The target is acylphosphatase from Lactobacillaceae, possibly one domain of the protein.

Target sequence: MLNYLILVSGRVQGVGFRYFTWQLAKDAGLMGTVRNLDDGRVEIVAQGPAKALRQFLFSIKAGPSPYAKVTKVQVKEQNLADFSSFEITN

Starting nanobody (VHH), numbered sequentially along the chain: EVQLVESGGGLVQPGGSLRLSCAASGRTDSILTMAWFRQAPGQEREFVAGIILLFGNTLYADSVRGRFTNSRDNSKNTLYLQMNSLRAEDTAVYYCAAGRSFDFPKNFGASDLDYWGQGTLVTVSS

A model of the two together, with the target as the first chain:
Amino acid sequence: MLNYLILVSGRVQGVGFRYFTWQLAKDAGLMGTVRNLDDGRVEIVAQGPAKALRQFLFSIKAGPSPYAKVTKVQVKEQNLADFSSFEITN
Amino acid sequence: EVQLVESGGGLVQPGGSLRLSCAASGRTDSILTMAWFRQAPGQEREFVAGIILLFGNTLYADSVRGRFTNSRDNSKNTLYLQMNSLRAEDTAVYYCAAGRSFDFPKNFGASDLDYWGQGTLVTVSS
């Protein structure tokens, strides 16, 4: 079990990115959150098995559609937290 | 934890080649990056080459670009550094390092790496 803080830059707000992230996370059995940041980035906290997280990160980098453009992905391991679901928080 | 063990260092003539290996063991599923650094006597450790394991991105220091190549064998959790056209200024202790973070597409500095090997000496001398 690992926890990643993920910061996604590019054209990632207003293009369905948070919904795409939520759907991916649910399908992968991951817990955590996704939200828009005021600086235009998307923040994701994702917790689950290492293999599921790696596949999730690959899909996040690829993005949901030609209208979303991911230009930067920052990832840092964090301590495990208590989650019961994966939620969009703003 | 993660243990890193380097091998393959030695004495080589200028213009020669060496291949370094770094074997990773322990909690290797937590590793997101691996890199090579080197340290010559009296100098600070400097970045040589790095890779974001998931994406396969390889970045090189300008001083080694075109001469050194990173590669890996996922089945053995092993990172390789192929060093060609070696020069006297490549003489250093070479360290393998691994980290639990990355910043795609950019590289990462020494402060971003959590685990370090003991080093393997490369001497380039006639």

All structures and changes in binding described here come from computation, not experiment.

## Candidate 1: L54F + F104Y

L54F + F104Y leaves predicted binding about the same, so the starting design stays. In CDR2, binder L54 packs against target R54 and L57, while phenylalanine keeps only R54. In CDR3, tyrosine preserves F104's packing on target K61 and its backbone hydrogen bond to V73. Elsewhere, binder F55 reaches target V73, but binder R100 loses its backbone bond and packing with E77.

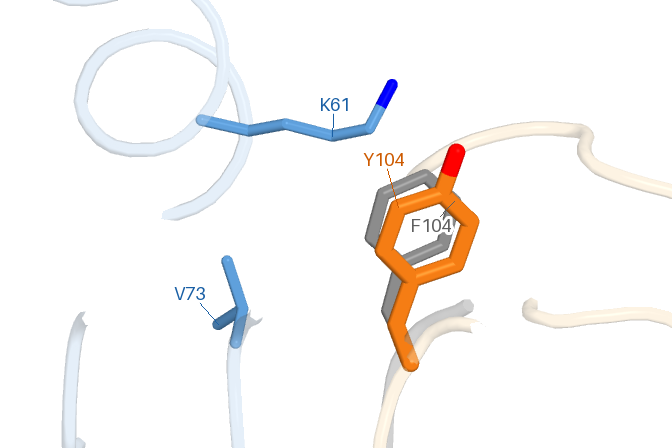
F104Y beside target K61 and V73, with the old side chain gray, the new one orange and target residues blue. The close-ups each come from a single predicted structure, whose polar contacts are dashed; the text goes by what most predictions agree on, which may be fewer bonds.

## Candidate 2: D29F + F104Y

With D29F + F104Y, predicted binding is stronger, making this the best design so far. In CDR1, D29 gives up packing on target A50 and a backbone hydrogen bond to R54, and the new ring rests on target L2. Binder Y104 again keeps the old contacts. The hydrophobic contact with L2 may help, but neither replacement is tested alone.

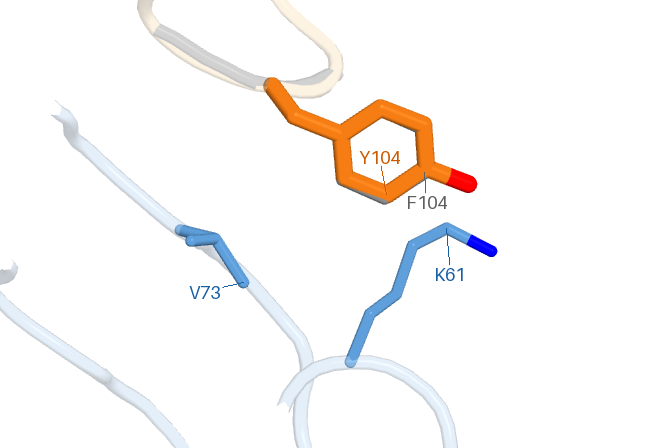
F104Y with target K61 and V73.

## Candidate 3: R27V + R100I

R27V + R100I is predicted to impair binding severely and is dropped. Both binder arginines engage target E77: R27 in CDR1 through a salt bridge, and R100 in CDR3 through packing and a backbone hydrogen bond. The variant cannot be placed reliably on the target. Removing positive charge around this glutamate is a plausible cause.

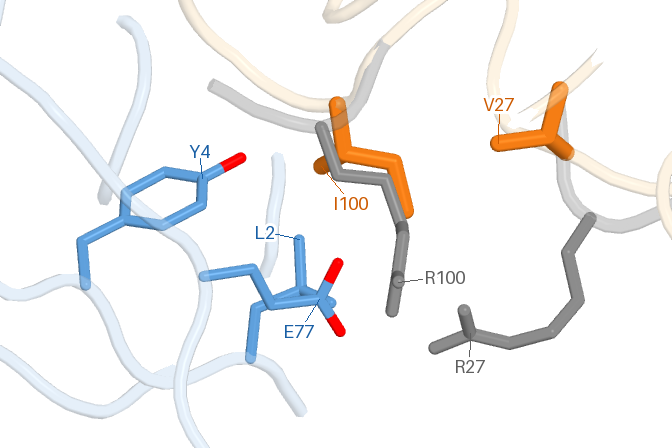
R100I and R27V near target L2, Y4 and E77, with the variant laid onto the earlier design's pose.

## Candidate 4: R27N + D103H

The modelled interaction gets weaker with R27N + D103H, and the pair is not kept. Binder N27 loses the salt bridge to target E77 and finds no lasting partner. In CDR3, H103 still packs on target Q74 and adds a hydrogen bond to it, but forfeits aspartate's salt bridge to K72. The neutral bond probably cannot make up for the lost charge pairing.

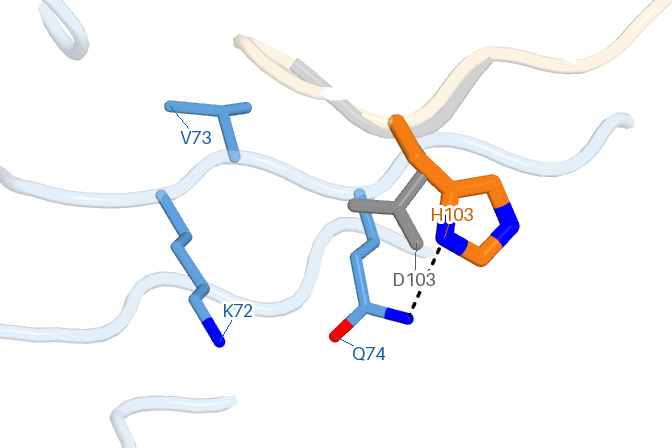
D103H with target K72, V73 and Q74.

## Candidate 5: S30K + K106P

S30K + K106P is predicted to strengthen binding and becomes the best design so far. Binder S30 only grazes target L2 and E77, whereas lysine packs against E77. In CDR3, proline makes no lasting contact but removes a positive charge close to target K72. Both changes suit the local charges, so either could be responsible.

Nearby, binder R100 trades packing on E77 for a salt bridge. Binder L54 moves from target L57 to Y4, binder F55 picks up L57, and binder F102 stops packing on V73.

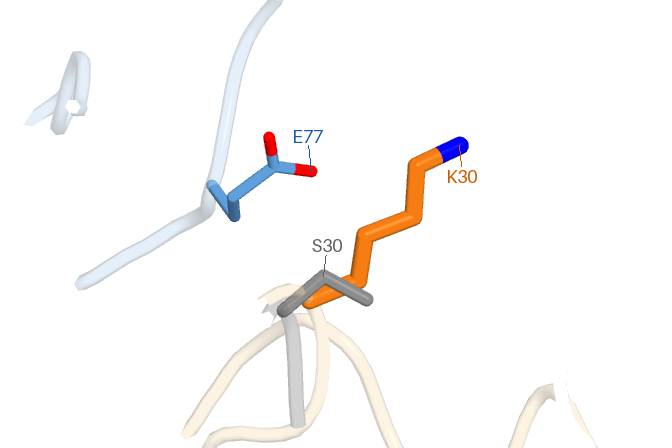
S30K beside target E77, with the old binder laid onto the new pose.

## Candidate 6: F102W + D103S

F102W + D103S makes the design much less likely to bind, by the model, and is discarded. Tryptophan keeps F102's backbone bond and packing with target V75 and also reaches L57 and V73. Serine packs on target Q74, which D103 now only brushes. However, binder L32 loses target V75 and binder L54 loses Y4, suggesting that the larger ring may displace neighbouring loops.

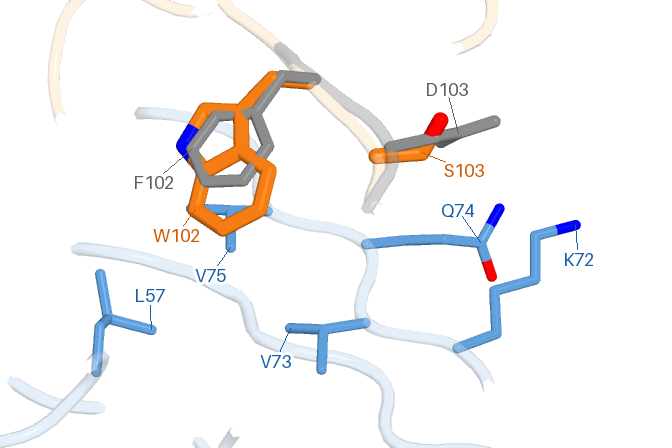
F102W and D103S with target L57, K72, V73, Q74 and V75.

## Candidate 7: F29E + P105F

Predicted binding is far weaker with F29E + P105F, so neither is kept. Glutamate scarcely touches target L2, where binder F29 packs. In CDR3, phenylalanine loses proline's light contact with target T71 and K72, and binder L54 also leaves target Y4. Proline may hold the loop in a useful shape, though the pair does not separate the causes.

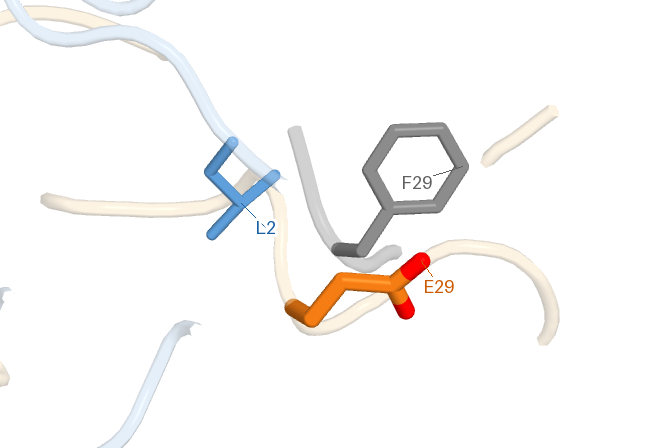
F29E next to target L2.

## Candidate 8: R100Y + P105Y

R100Y + P105Y is predicted to weaken binding sharply and is set aside. No dependable pose emerges. Tyrosine cannot reproduce binder R100's salt bridge to target E77, and position 105 again loses its conformationally restricted proline. Either could unsettle CDR3.

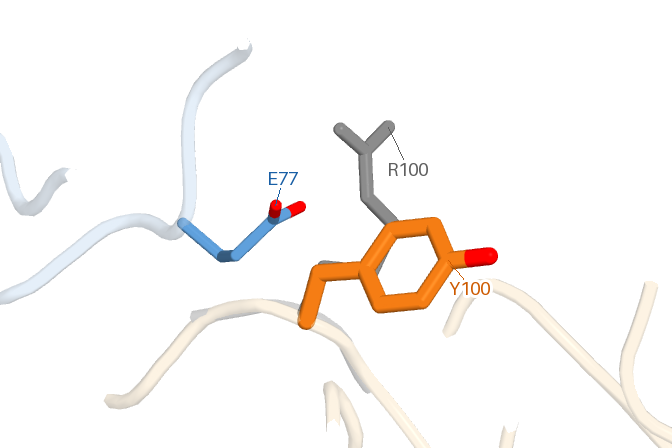
R100Y near target E77, with the variant laid onto the earlier design's pose.

## Candidate 9: F102Y + P105V

With F102Y + P105V, the design is far less likely to bind, by the model, and the best design so far stands. The variant's placement is too uncertain to assign contacts. Binder F102 packs on hydrophobic target V75, where an added hydroxyl may be unwelcome, but the loss of binder P105 is an equally reasonable explanation.

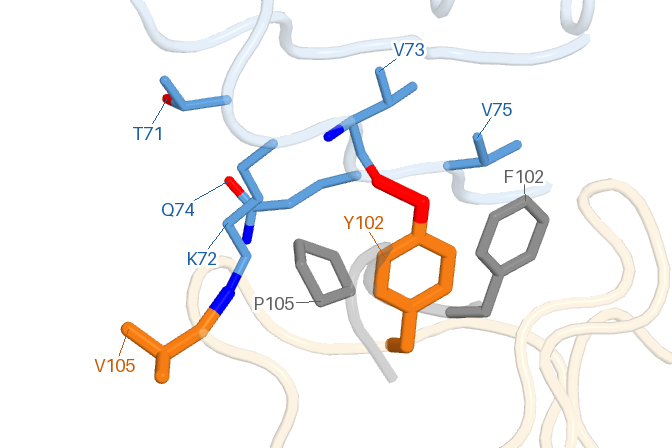
F102Y and P105V with target residues T71 through V75.

## Candidate 10: T33V + L54F

T33V + L54F is predicted to impair binding and goes no further. Position 33 in CDR1 has no stable target contact with either side chain. Binder F54 keeps leucine's packing on target Y4 and backbone bond to R54, and adds packing on L53, R54 and L57. Binder D103 also regains its salt bridge to target K72. These richer contacts do not explain the decline.

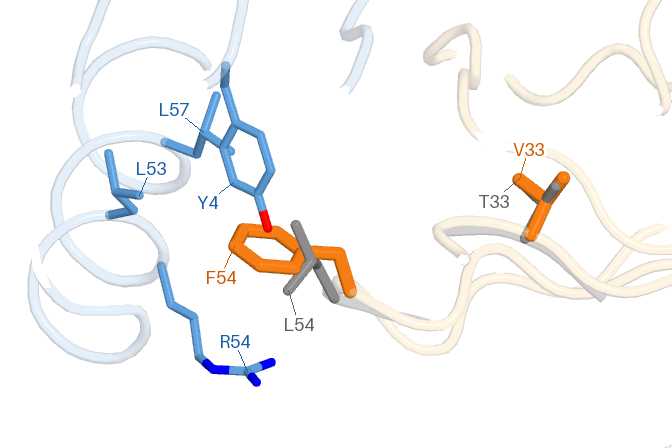
L54F and T33V with target Y4, L53, R54 and L57.

## Candidate 11: L54F + F55I

The modelled interaction gets much weaker with L54F + F55I, which is rejected. Binder F54 packs on target R54 but loses Y4 and the backbone bond. Binder F55 lies across target L57, F58 and K61 on a helix, whereas isoleucine only skims the last two. Binder L32 also loses target V75. The shorter, branched side chain probably covers this helical surface poorly.

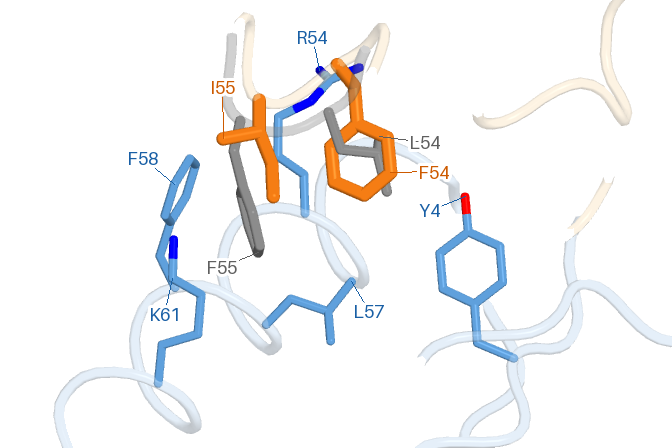
L54F and F55I with target Y4, R54, L57, F58 and K61.

## Candidate 12: K30S + L54F

For K30S + L54F, predicted binding is weaker, and the best design so far is unchanged. Serine still packs on target E77 but offers no complementary charge. Binder F54 spreads over target Y4, L53, R54 and L57 and keeps the backbone bond. As in candidate 10, broader packing here comes with no overall gain.

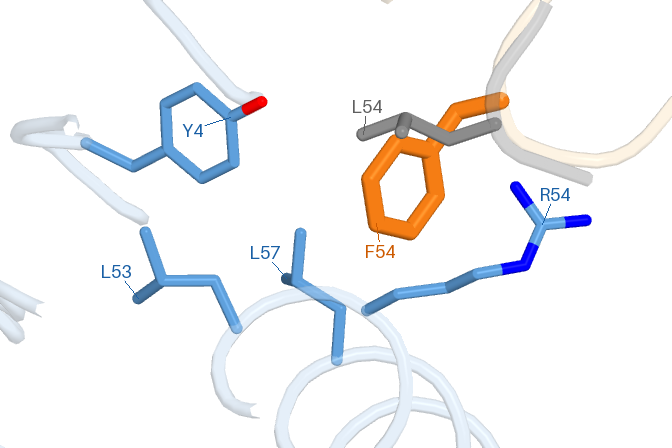
L54F with target Y4, L53, R54 and L57.

## Candidate 13: F55I + F102L

F55I + F102L is predicted to weaken binding greatly and is not carried forward. Binder I55 holds target F58 but loses L57 and K61. Binder L102 retains phenylalanine's backbone bond and packing with target V75. The visible loss is at position 55, although the smaller side chain at 102 may also cost buried surface.

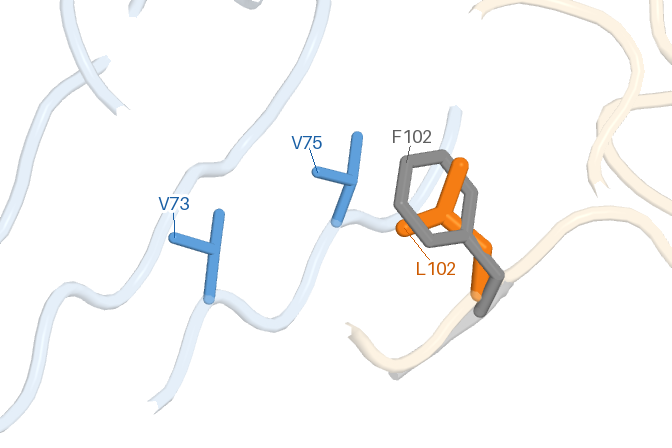
F102L beside target V73 and V75.

## Candidate 14: F55S + D103E

With F55S + D103E, the modelled interaction gets weaker, so both are dropped. Serine abandons target L57 and K61 and hardly reaches F58. The longer glutamate turns D103's glancing contacts into a salt bridge with target K72 and packing on Q74. That may offset part of the ring's loss, since the decline is milder than in the F55I pairs.

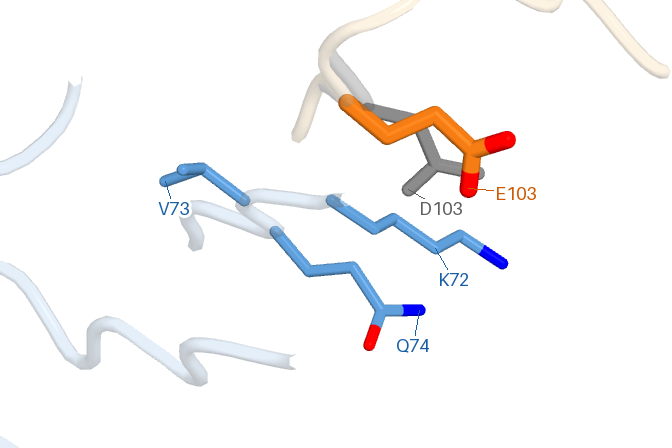
D103E with target K72, V73 and Q74.

## Candidate 15: F29D + G109R

F29D + G109R is predicted to improve binding and becomes the best design so far. Restoring aspartate at binder position 29 reduces packing on target L2 to a light touch. Position 109 in CDR3 has no persistent target contact before or after. The contacts do not account for the gain, but they show that F29's packing is dispensable in this design.

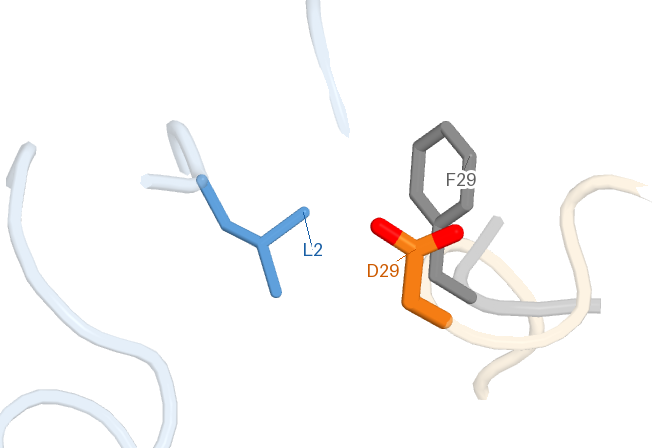
F29D next to target L2.

## Candidate 16: K30G + F55M

K30G + F55M leaves the design less likely to bind, by the model, and is not adopted. Binder K30 now both packs on target E77 and forms a salt bridge with it, while glycine barely reaches it. Methionine preserves F55's contacts with target L57, F58 and K61. The lost salt bridge is the clearer suspect, though a flexible chain may fit less well than a ring.

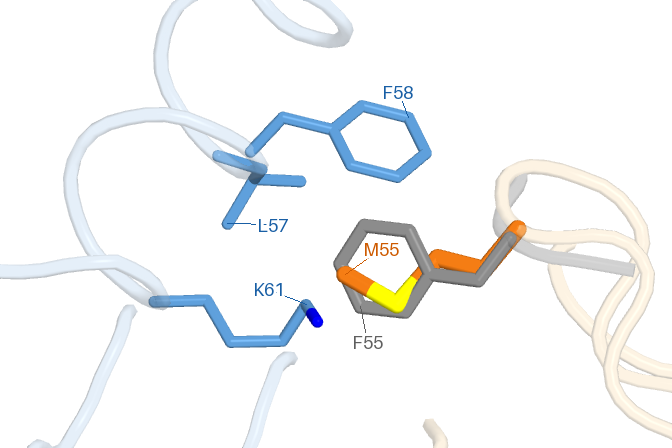
F55M with target L57, F58 and K61.

## Candidate 17: L54R + Y104Q

Predicted binding is much weaker with L54R + Y104Q, and the pair is discarded. The binder's new arginine leaves target Y4 and R54 to pack on L2 and form a salt bridge with E77. Binder Q104 keeps the backbone bond to target V73 but packs on F58 instead of K61.

Binder K30 loses its own bridge to E77 and reaches target Q78 and N79. Binder L32 exchanges target Y4 for K76, and binder F55 loses F58. The arginine may be competing for E77 and pulling the interface out of position.

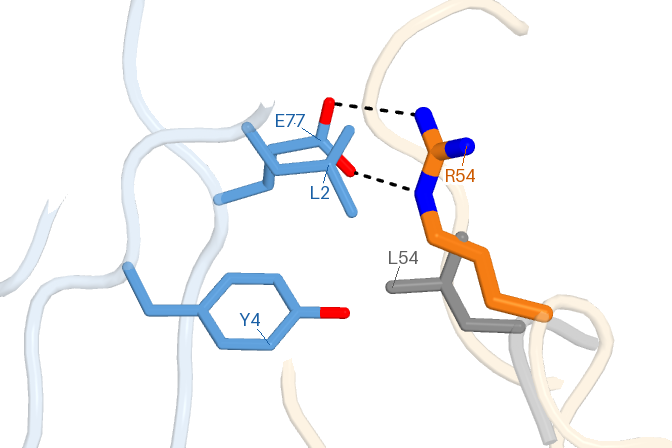
L54R with target L2, Y4 and E77, with the old binder laid onto the new pose.

## Candidate 18: K30S + P106E

K30S + P106E is predicted to impair binding heavily and is not kept. Serine loses lysine's salt bridge and packing with target E77, and neither residue at binder position 106 holds a contact. Binder L54 slides from target Y4 to L57 and F58, losing its backbone bond to R54. Binder F55 loses L57, while R100 gains packing on E77. Lost charge pairing and a more flexible CDR3 could both contribute.

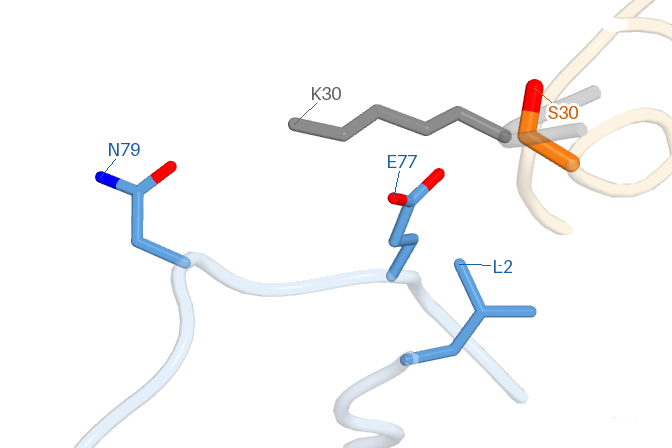
K30S with target L2, E77 and N79.

## The final design

Candidate 15 is the best overall, differing from the start by S30K + F104Y + K106P + G109R. Its predicted binding is far stronger, and its interface is modelled with confidence.

Final sequence: EVQLVESGGGLVQPGGSLRLSCAASGRTDKILTMAWFRQAPGQEREFVAGIILLFGNTLYADSVRGRFTNSRDNSKNTLYLQMNSLRAEDTAVYYCAAGRSFDYPPNFRASDLDYWGQGTLVTVSS

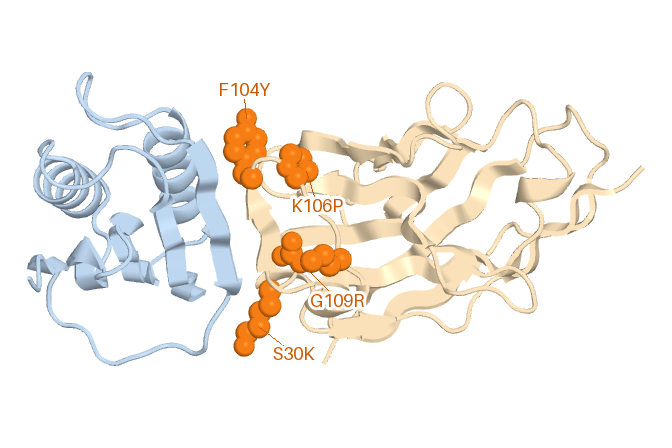
The final complex, with the target pale blue, the binder pale orange and side chains that differ from the start as orange spheres.

## What the target wants

The predictions favor a CDR3 that runs along the target's strand, with binder R100, F102 and Y104 making backbone hydrogen bonds to E77, V75 and V73. They favor positive side chains at binder positions 30 and 100 for target E77, and an acidic one at 103 near target K72.

For packing, they favor binder L32 against target Y4 and V75, leucine at 54 against Y4 and R54, and phenylalanine at 55 across L57, F58 and K61. Phenylalanine suits position 102 on V75, and an aromatic ring suits 104 on K61. Prolines at 105 and 106 are favored despite little direct contact.

Because replacements come in pairs, individual preferences remain inferences. The predictions argue against removing positive charge near target E77, placing lysine near target K72, shrinking binder F55, or enlarging binder L54 or F102 merely to add contacts.